# Shaping a minibinder for a bacterial Arm DNA-binding domain

Our target is a bacterial Arm DNA-binding domain-containing protein: MRSTFKVLFYLKRNKKKTQSAVPVMGRITVNGTISQFSAKLTGPERLWEVRGGRAKGRSLEADRINRHLDDIRSQLDRHYRDIRDRES

We start from this 68-residue minibinder: QRWKKIARLYKEYQKLGGPIAILAALFLLSNYSKKELEEFFEKIKDETPKEDYKQFKEVYNKYLKKKQ

The predicted pose of the binder on its target:
């Protein structure tokens, strides 16, 4: 059985506020164990695509957000593989 | 000594902080015994910033407890 590893991102929405600067959170799953972290950025709620866990469109603002999220994901992927390889 | 290898990796990941430290914590929780993890926590306690250590312990305690 191979270990599972997933990362996804979502907005930390407060109650019923539509804001131009909502914190972006990440969630890491390893073998069914889950924890959350701050992606250390904010984004407008109107740009967020829930299904994809990223900013939608090709605006400069969306691109900047998505590059940041992709960088986090790439770092996590790399370190997950490193840990797993050293444990084999 | 398996824990010595992972303690070294953990120390490296703690320096990077944030989600990378969380990733390492989750990996350990899914792959090591309670005793091994407690020895590891004692090793990193003084070398980890308080907020990062607290966050890691919360993840550990959350998933180490038997859950329904």
């Amino acid at each position: 059985m191979r270990s599972t590893f997933k990362v996804l991102f979502y907005l930390k929405r407060n109650k019923k506020k539509t804001q131009s600067a909502v914190p972006v959170m990440g969630r890491i799953t390893v073998n069914g164990t889950i924890s959350q972290f701050s992606a250390k950025l904010t984004g407008p709620e109107r740009l967020w695509e829930v299904r994809g866990g990223r900013a939608k469109g090709r605006s400069l603002e969306a691109d900047r957000i998505n590059r940041h999220l992709d960088d986090i994901r790439s770092q996590l992927d790399r370190h997950y593989r490193d840990i797993r390889d050293r444990e084999s | 000594q398996r824990w010595k290898k992972i303690a070294r990796l953990y120390k490296e990941y703690q320096k990077l902080g944030g989600p990378i430290a969380i990733l390492a914590a989750l990996f350990l929780l899914s792959n090591y015994s309670k005793k091994e993890l407690e020895e590891f926590f004692e090793k990193i306690k003084d070398e980890t910033p308080k907020e990062d250590y607290k966050q890691f312990k919360e993840v550990y305690n959350k998933y180490l407890k038997k859950k329904q």

The target site has two sides. One is built from strands, with F5, I28, V30 and T33 through F37, plus the loop residues N31 and G32. The other is helical, with Q75, L76, H79, Y80, D82, I83, R86 and E87. The binder lays its second helix between them, while its first helix meets the helical side.

All structures and outcomes here are predictions, untested by experiment. Each trial modifies the current lead, the best design so far, and is compared with it.

## 1. L26->M

We begin with L26->M, which is computed to be unfavorable. In the binder's second helix, L26 nestles against target I28, V30, T33, I34 and S35. With methionine, the model cannot place the binder reliably. Both residues are hydrophobic, so the branched shape of leucine may matter here.

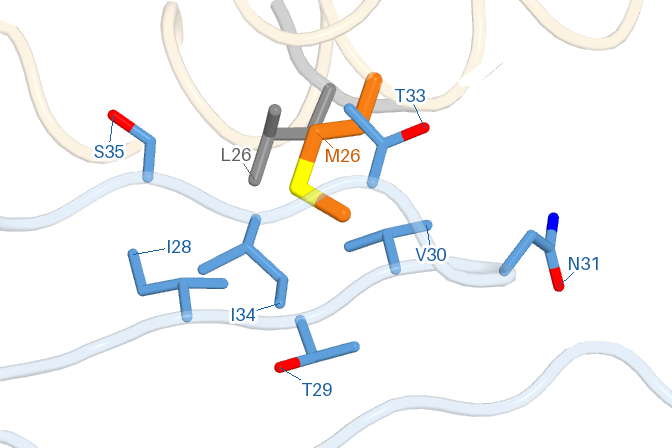
L26->M, overlaid on the lead's pose near target I28, V30 and T33, with the old side chain gray, the new one orange and target residues blue. Here and below, any dashes link polar atoms that lie close in one sampled model; the discussion ignores those that don't recur across predictions.

## 2. P19->V and A24->W

With P19->V and A24->W, predicted binding is reduced. Binder P19, in the loop before the second helix, rests on target F37 and L76, while A24 only grazes target I83. The variant's placement is uncertain. Losing the rigid proline or adding a bulky tryptophan could each disturb the fit.

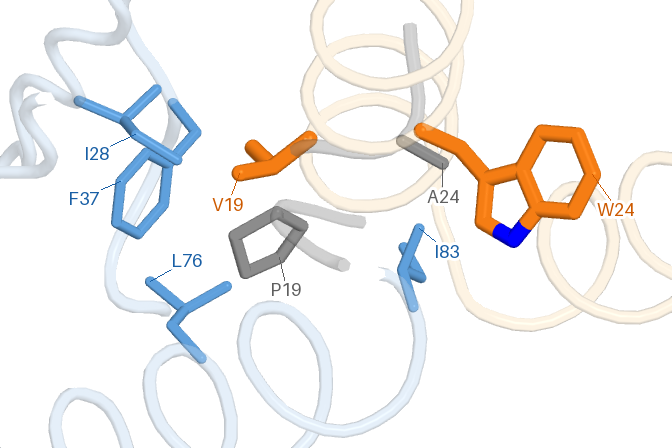
P19->V and A24->W, with target I28, F37, L76 and I83.

## 3. L26->A

L26->A is inferior by the score, and yields no dependable arrangement of the complex. Alanine's methyl group probably cannot fill the space that leucine occupies between target I28, V30 and T33.

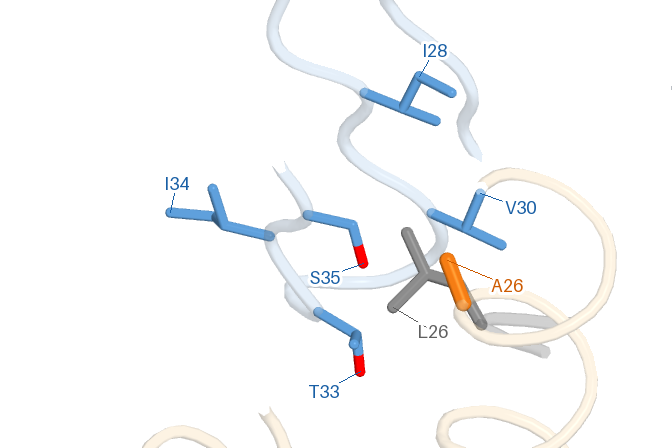
L26->A, with target I28, V30, T33, I34 and S35.

## 4. E12->W, L26->V and F27->K

Together, E12->W, L26->V and F27->K are computed to be strongly unfavorable. They remove the salt bridge from binder E12 to target R86, shorten the leucine facing the strands, and put a charge where F27 lay against target Y80, I83, R84 and E87. The model finds no convincing placement, and any of these changes could be responsible.

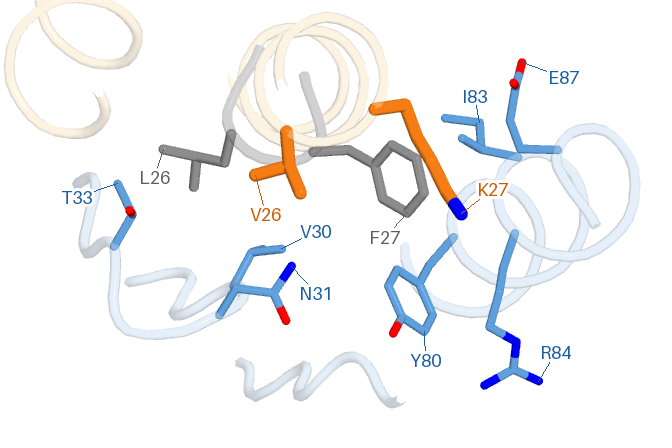
F27->K and L26->V, with target V30, T33, Y80, I83 and E87.

## 5. L9->Q and I22->F

Predicted binding is greatly reduced by L9->Q with I22->F. In the lead, L9 on the first helix leans against target R86, and I22 on the second meets target I28 and F37. The new complex is too uncertain to read. A ring may crowd the strands, or a polar glutamine may suit position 9 poorly.

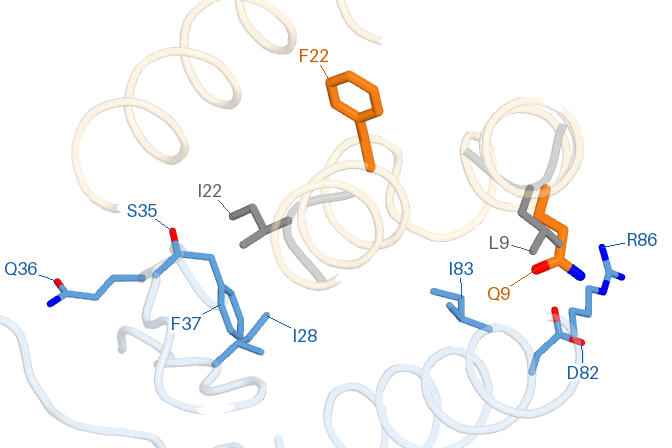
I22->F and L9->Q, overlaid on the lead's pose near target I28, F37 and R86.

## 6. I6->M and K62->Q

I6->M with K62->Q is superior by the score, and both substitutions are carried forward. Neither position, in the first and fourth helices respectively, touches the target consistently before or after. Elsewhere, binder K5 gains a salt bridge to target E87, and L9 leaves target R86. The benefit may therefore be indirect.

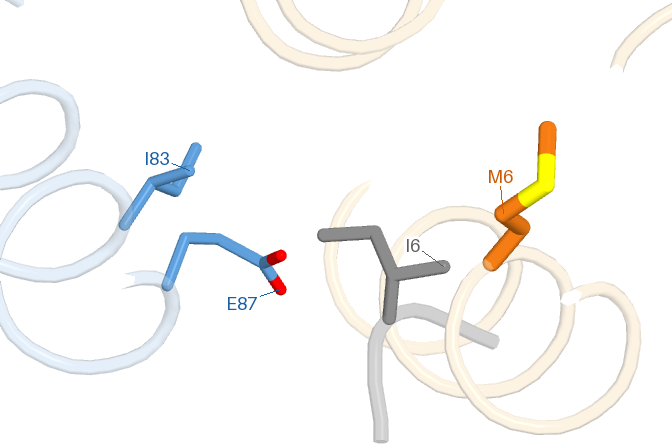
I6->M, with target I83 and E87.

## 7. F27->I and Y32->F

The pair F27->I and Y32->F is computed to be unfavorable. Binder position 27 keeps target I83 but loses E87. In the following loop, removing the hydroxyl of Y32 eliminates its hydrogen bond to E87. Binder L9 and L23 also lose I83. Thinner coverage of this helix is a plausible cause, though we cannot separate the two substitutions.

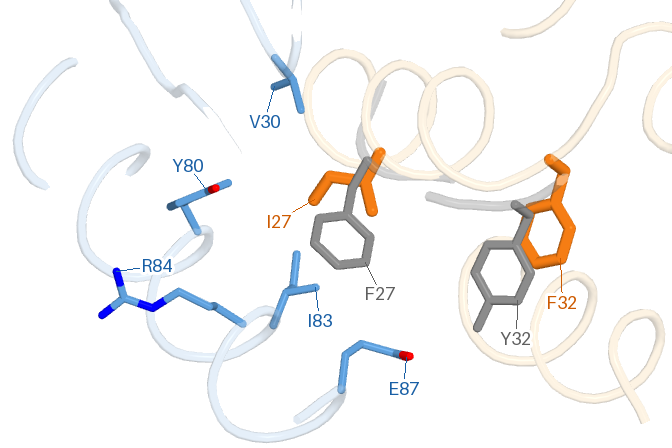
F27->I and Y32->F, with target Y80, I83, R84 and E87.

## 8. I20->F

With I20->F, predicted binding is greatly improved, and we have a new lead. At the start of the second helix, isoleucine reached only target H79. Phenylalanine spreads across Q75, L76 and H79, and binder Y13 gains a hydrogen bond to H79. This substitution stands alone, so it earns the credit. Its broad ring likely covers surface that isoleucine left exposed.

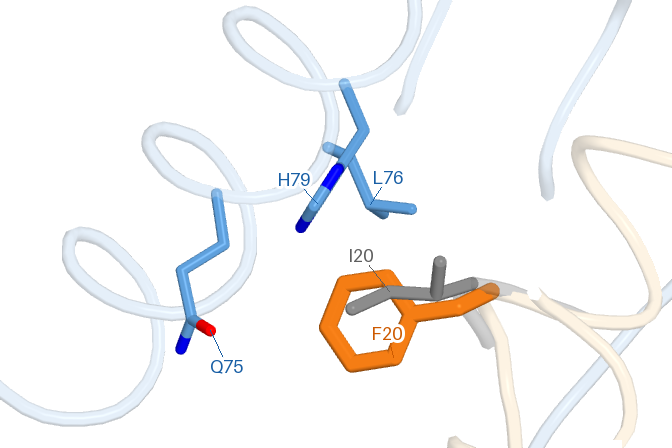
I20->F, with target Q75, L76 and H79.

## 9. K5->R and T48->V

K5->R plus T48->V is computed to be favorable, and both join the lead. Arginine keeps the salt bridge to target E87, lies against that residue, and adds a hydrogen bond to the backbone of target R86. Its guanidinium group can serve several partners at once. Binder L26 also picks up target I34. Loop position 48 stays clear of the target, so arginine is the likelier contributor, although it is not tested alone.

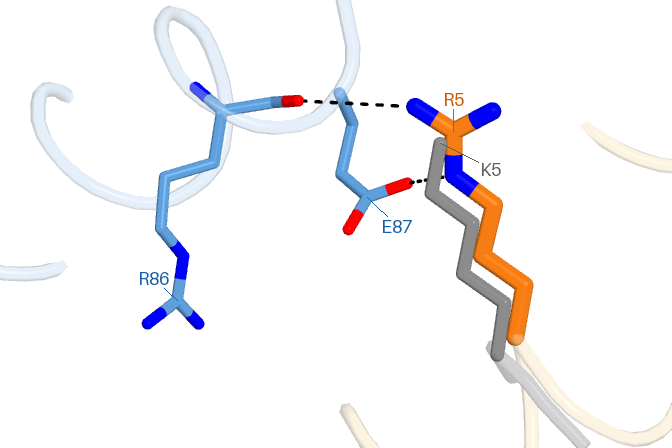
K5->R, with target R86 and E87.

## 10. F20->T and Y32->R

The variant with F20->T and Y32->R is far inferior by the score. Threonine retains target H79 but gives up Q75 and L76. Binder Y13 trades its hydrogen bond to H79 for one to D82, while F27 gains target Y80 and R84. Position 32 merely brushes E87 with either residue. This points toward the missing ring at position 20, in agreement with trial 8.

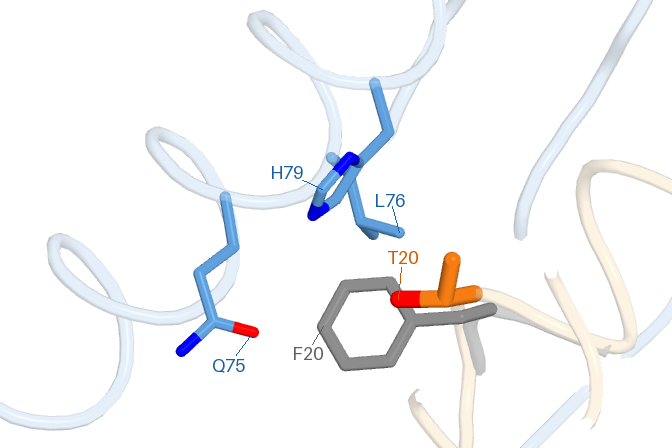
F20->T, with target Q75, L76 and H79.

## 11. F27->V, V59->A and Y63->H

Predicted binding is improved by F27->V, V59->A and Y63->H, and all three are retained. Binder V27 meets target Y80 and I83, where phenylalanine met I83 and E87. On the fourth helix, position 59 gives up target S35 and only skims T33 and I34, while position 63 loosens its contact with T33.

Meanwhile, binder L9 gains target E87, I22 gains S35 and L23 gains I28, although S30 lies less closely against target N31. Smaller side chains may let the binder settle better. Trial 7 also shrank position 27, but with isoleucine and different accompanying changes, so size alone is no rule.

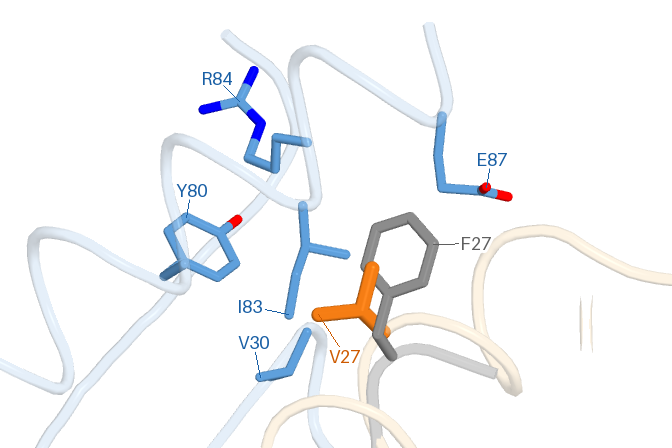
F27->V, with target Y80, I83, R84 and E87.

## 12. Y13->S, S30->N and K66->L

Combining Y13->S, S30->N and K66->L is computed to be unfavorable. From the first helix, Y13 hydrogen-bonds to target H79 and D82 and lays its ring against H79 and I83. Serine keeps only the bond to H79, and binder L23 loses I83. Binder N30 still bonds to target N31 and adds the backbone of V30, while position 66 stays against G32. The gain at position 30 apparently cannot offset the lost tyrosine.

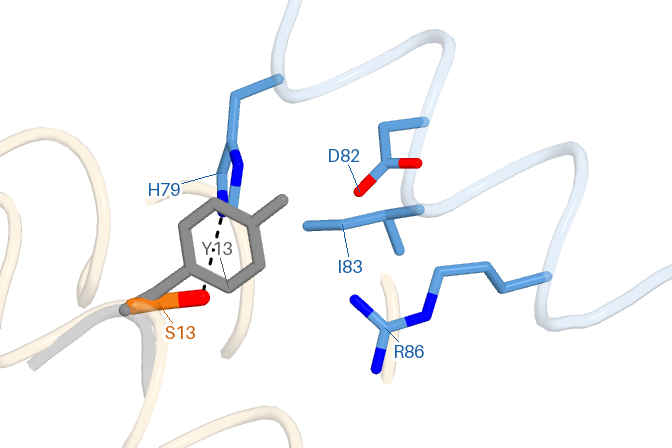
Y13->S, with target H79, D82, I83 and R86.

## 13. Y13->T, S30->Q and N31->Y

With Y13->T, S30->Q and N31->Y in the binder, predicted binding is sharply reduced. Threonine loses the tyrosine's hydrogen bonds and hardly reaches target I83. Binder Q30 contacts target V30 and bonds to target N31. Binder position 31, previously just grazing E87, now covers target R84, E87 and S88, and binder L28 gains E87. Again, extra contacts at this end seem unable to replace Y13.

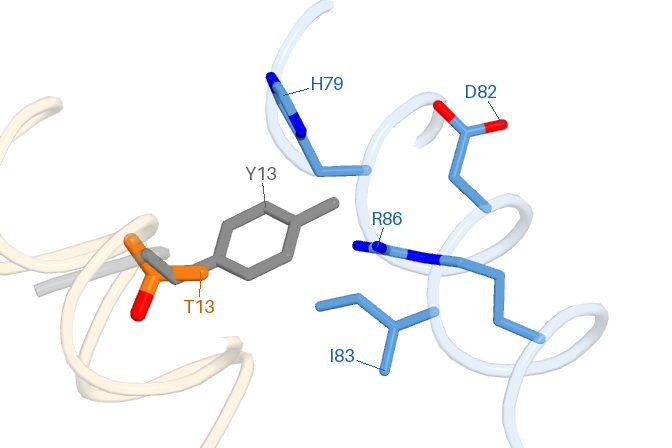
Y13->T, with target H79, D82, I83 and R86.

## 14. K4->E and L26->M

K4->E with L26->M is inferior by the score. Binder position 4 makes no lasting contact either way. This time we can read the methionine's contacts: it keeps the leucine's partners and adds target T29. However, binder I22 loses target I28 and F37, and L23 loses I28. The longer side chain may hold its neighbors off the strands, which would also fit trial 1.

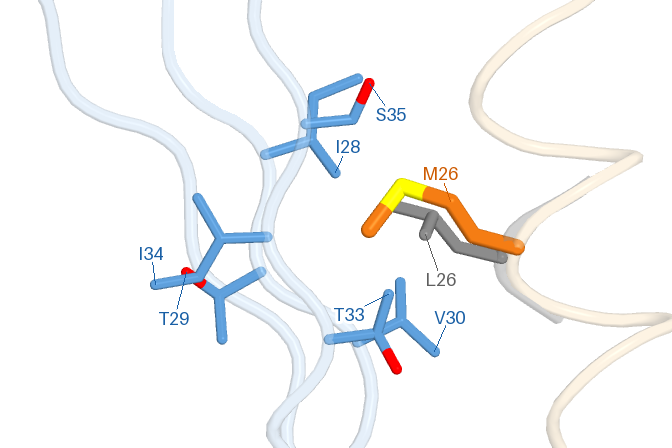
L26->M, with target I28, T29, V30, T33, I34 and S35.

## 15. Q1->S and Y13->A

Q1->S and Y13->A are computed to be very unfavorable as a pair. The binder's first residue stays away from the target, while alanine abandons target H79, D82 and I83. Binder L16 gains H79, but P19 loses L76 and Q62 loses T33. With the other substitution outside the interface, this is our clearest suggestion that Y13 matters.

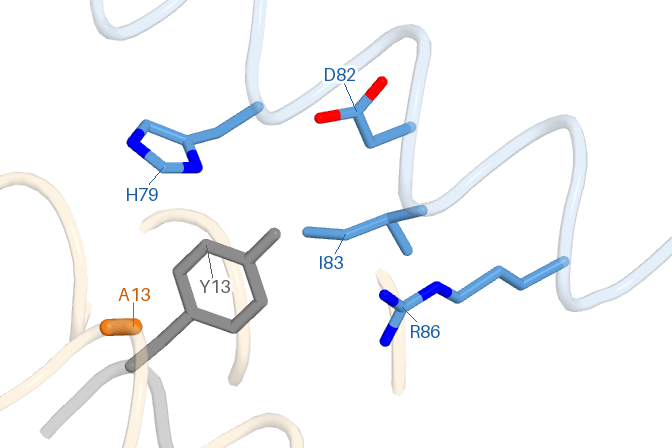
Y13->A, with target H79, D82, I83 and R86.

## 16. G18->P and K66->L

After G18->P and K66->L, predicted binding is essentially unchanged, so the current lead stays. Binder loop position 18 has no regular target partner, though neighboring P19 loses target L76. On the fourth helix, leucine rests against target G32 as lysine did, suggesting that this contact needs no charge.

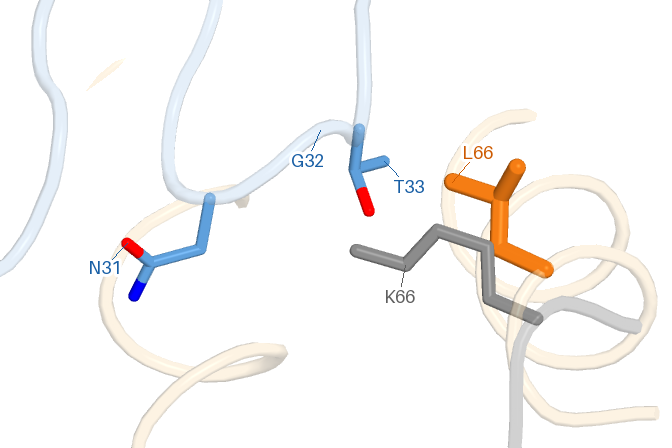
K66->L, with target N31, G32 and T33.

## 17. R5->M and A59->G

The design carrying R5->M and A59->G is markedly inferior by the score. Methionine loses both the salt bridge to target E87 and the hydrogen bond to the R86 backbone. Glycine loses the faint contact with target T33 and I34. Binder L9, I22 and L23 also part from E87, S35 and I28, respectively. The lost polar anchor is a likely cause, but glycine may weaken the fourth helix too.

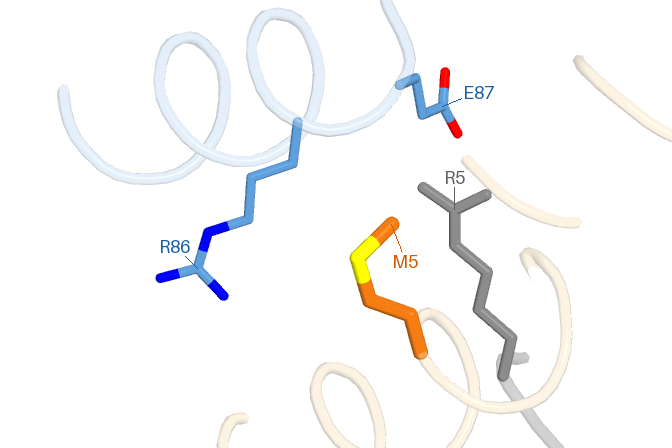
R5->M, with target R86 and E87.

## 18. L16->F, L29->D and K66->L

L16->F, L29->D and K66->L leave predicted binding much reduced. In the lead, binder L16 lightly touches target H79, L29 lightly touches T33, and K66 meets G32. The variant has no trustworthy placement, so contacts cannot explain the result. Because L66 was tolerated in trial 16, suspicion falls on the bulk at position 16 or the charge at 29.

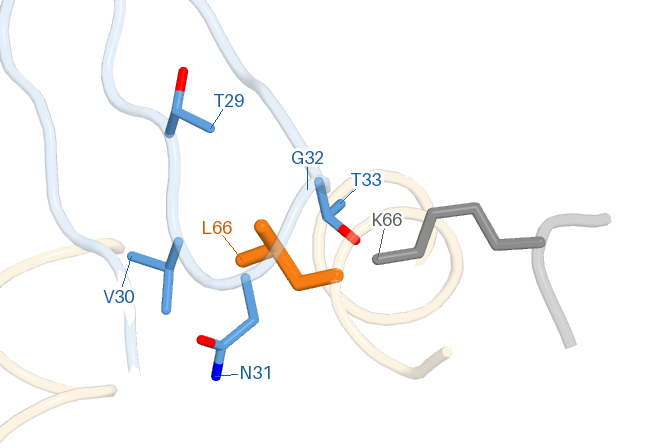
K66->L, overlaid on the lead's pose near target N31, G32 and T33.

## The resulting design

The best design overall comes from trial 11: QRWKRMARLYKEYQKLGGPFAILAALVLLSNYSKKELEEFFEKIKDEVPKEDYKQFKEAYNQHLKKKQ

It carries K5->R, I6->M, I20->F, F27->V, T48->V, V59->A, K62->Q and Y63->H. It is far superior to the start by the score, and its interface is modelled with confidence.

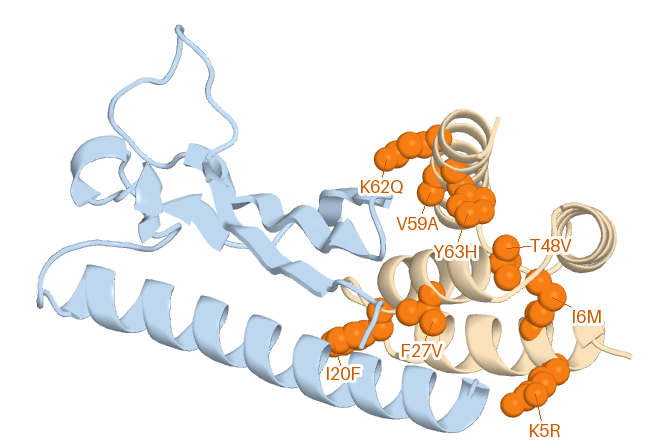
The final complex, with the target pale blue, the binder pale orange and side chains that differ from the start as orange spheres.

## What this target wants

The predictions favor a hydrophobic second helix bridging the target's strands and helix. An aromatic ring at binder position 20, covering target Q75, L76 and H79, is the best-supported gain. Leucine is preferred at 26, against I28, V30 and T33 through S35. P19, I22, L23 and a compact V27 complete this core.

Around it, the predictions favor matched polar partners: tyrosine at binder position 13 for target H79 and D82, and arginine at 5 for E87 and the R86 backbone. The final model also pairs binder E12 with R86, Y32 with E87, and S30 with target N31. Binder Q55 and Q62 hydrogen-bond along the target's strand from I34 to Q36. None of these polar roles is tested in isolation.

The predictions argue against shrinking Y13 or F20, stripping the charge from R5, or making L26 longer or shorter. Designs that put charges at 27 or 29, or extra bulk at 16, 22 or 24, also fare poorly, though always alongside other substitutions. Above all, the predictions disfavor picking up peripheral contacts at the expense of the central ones.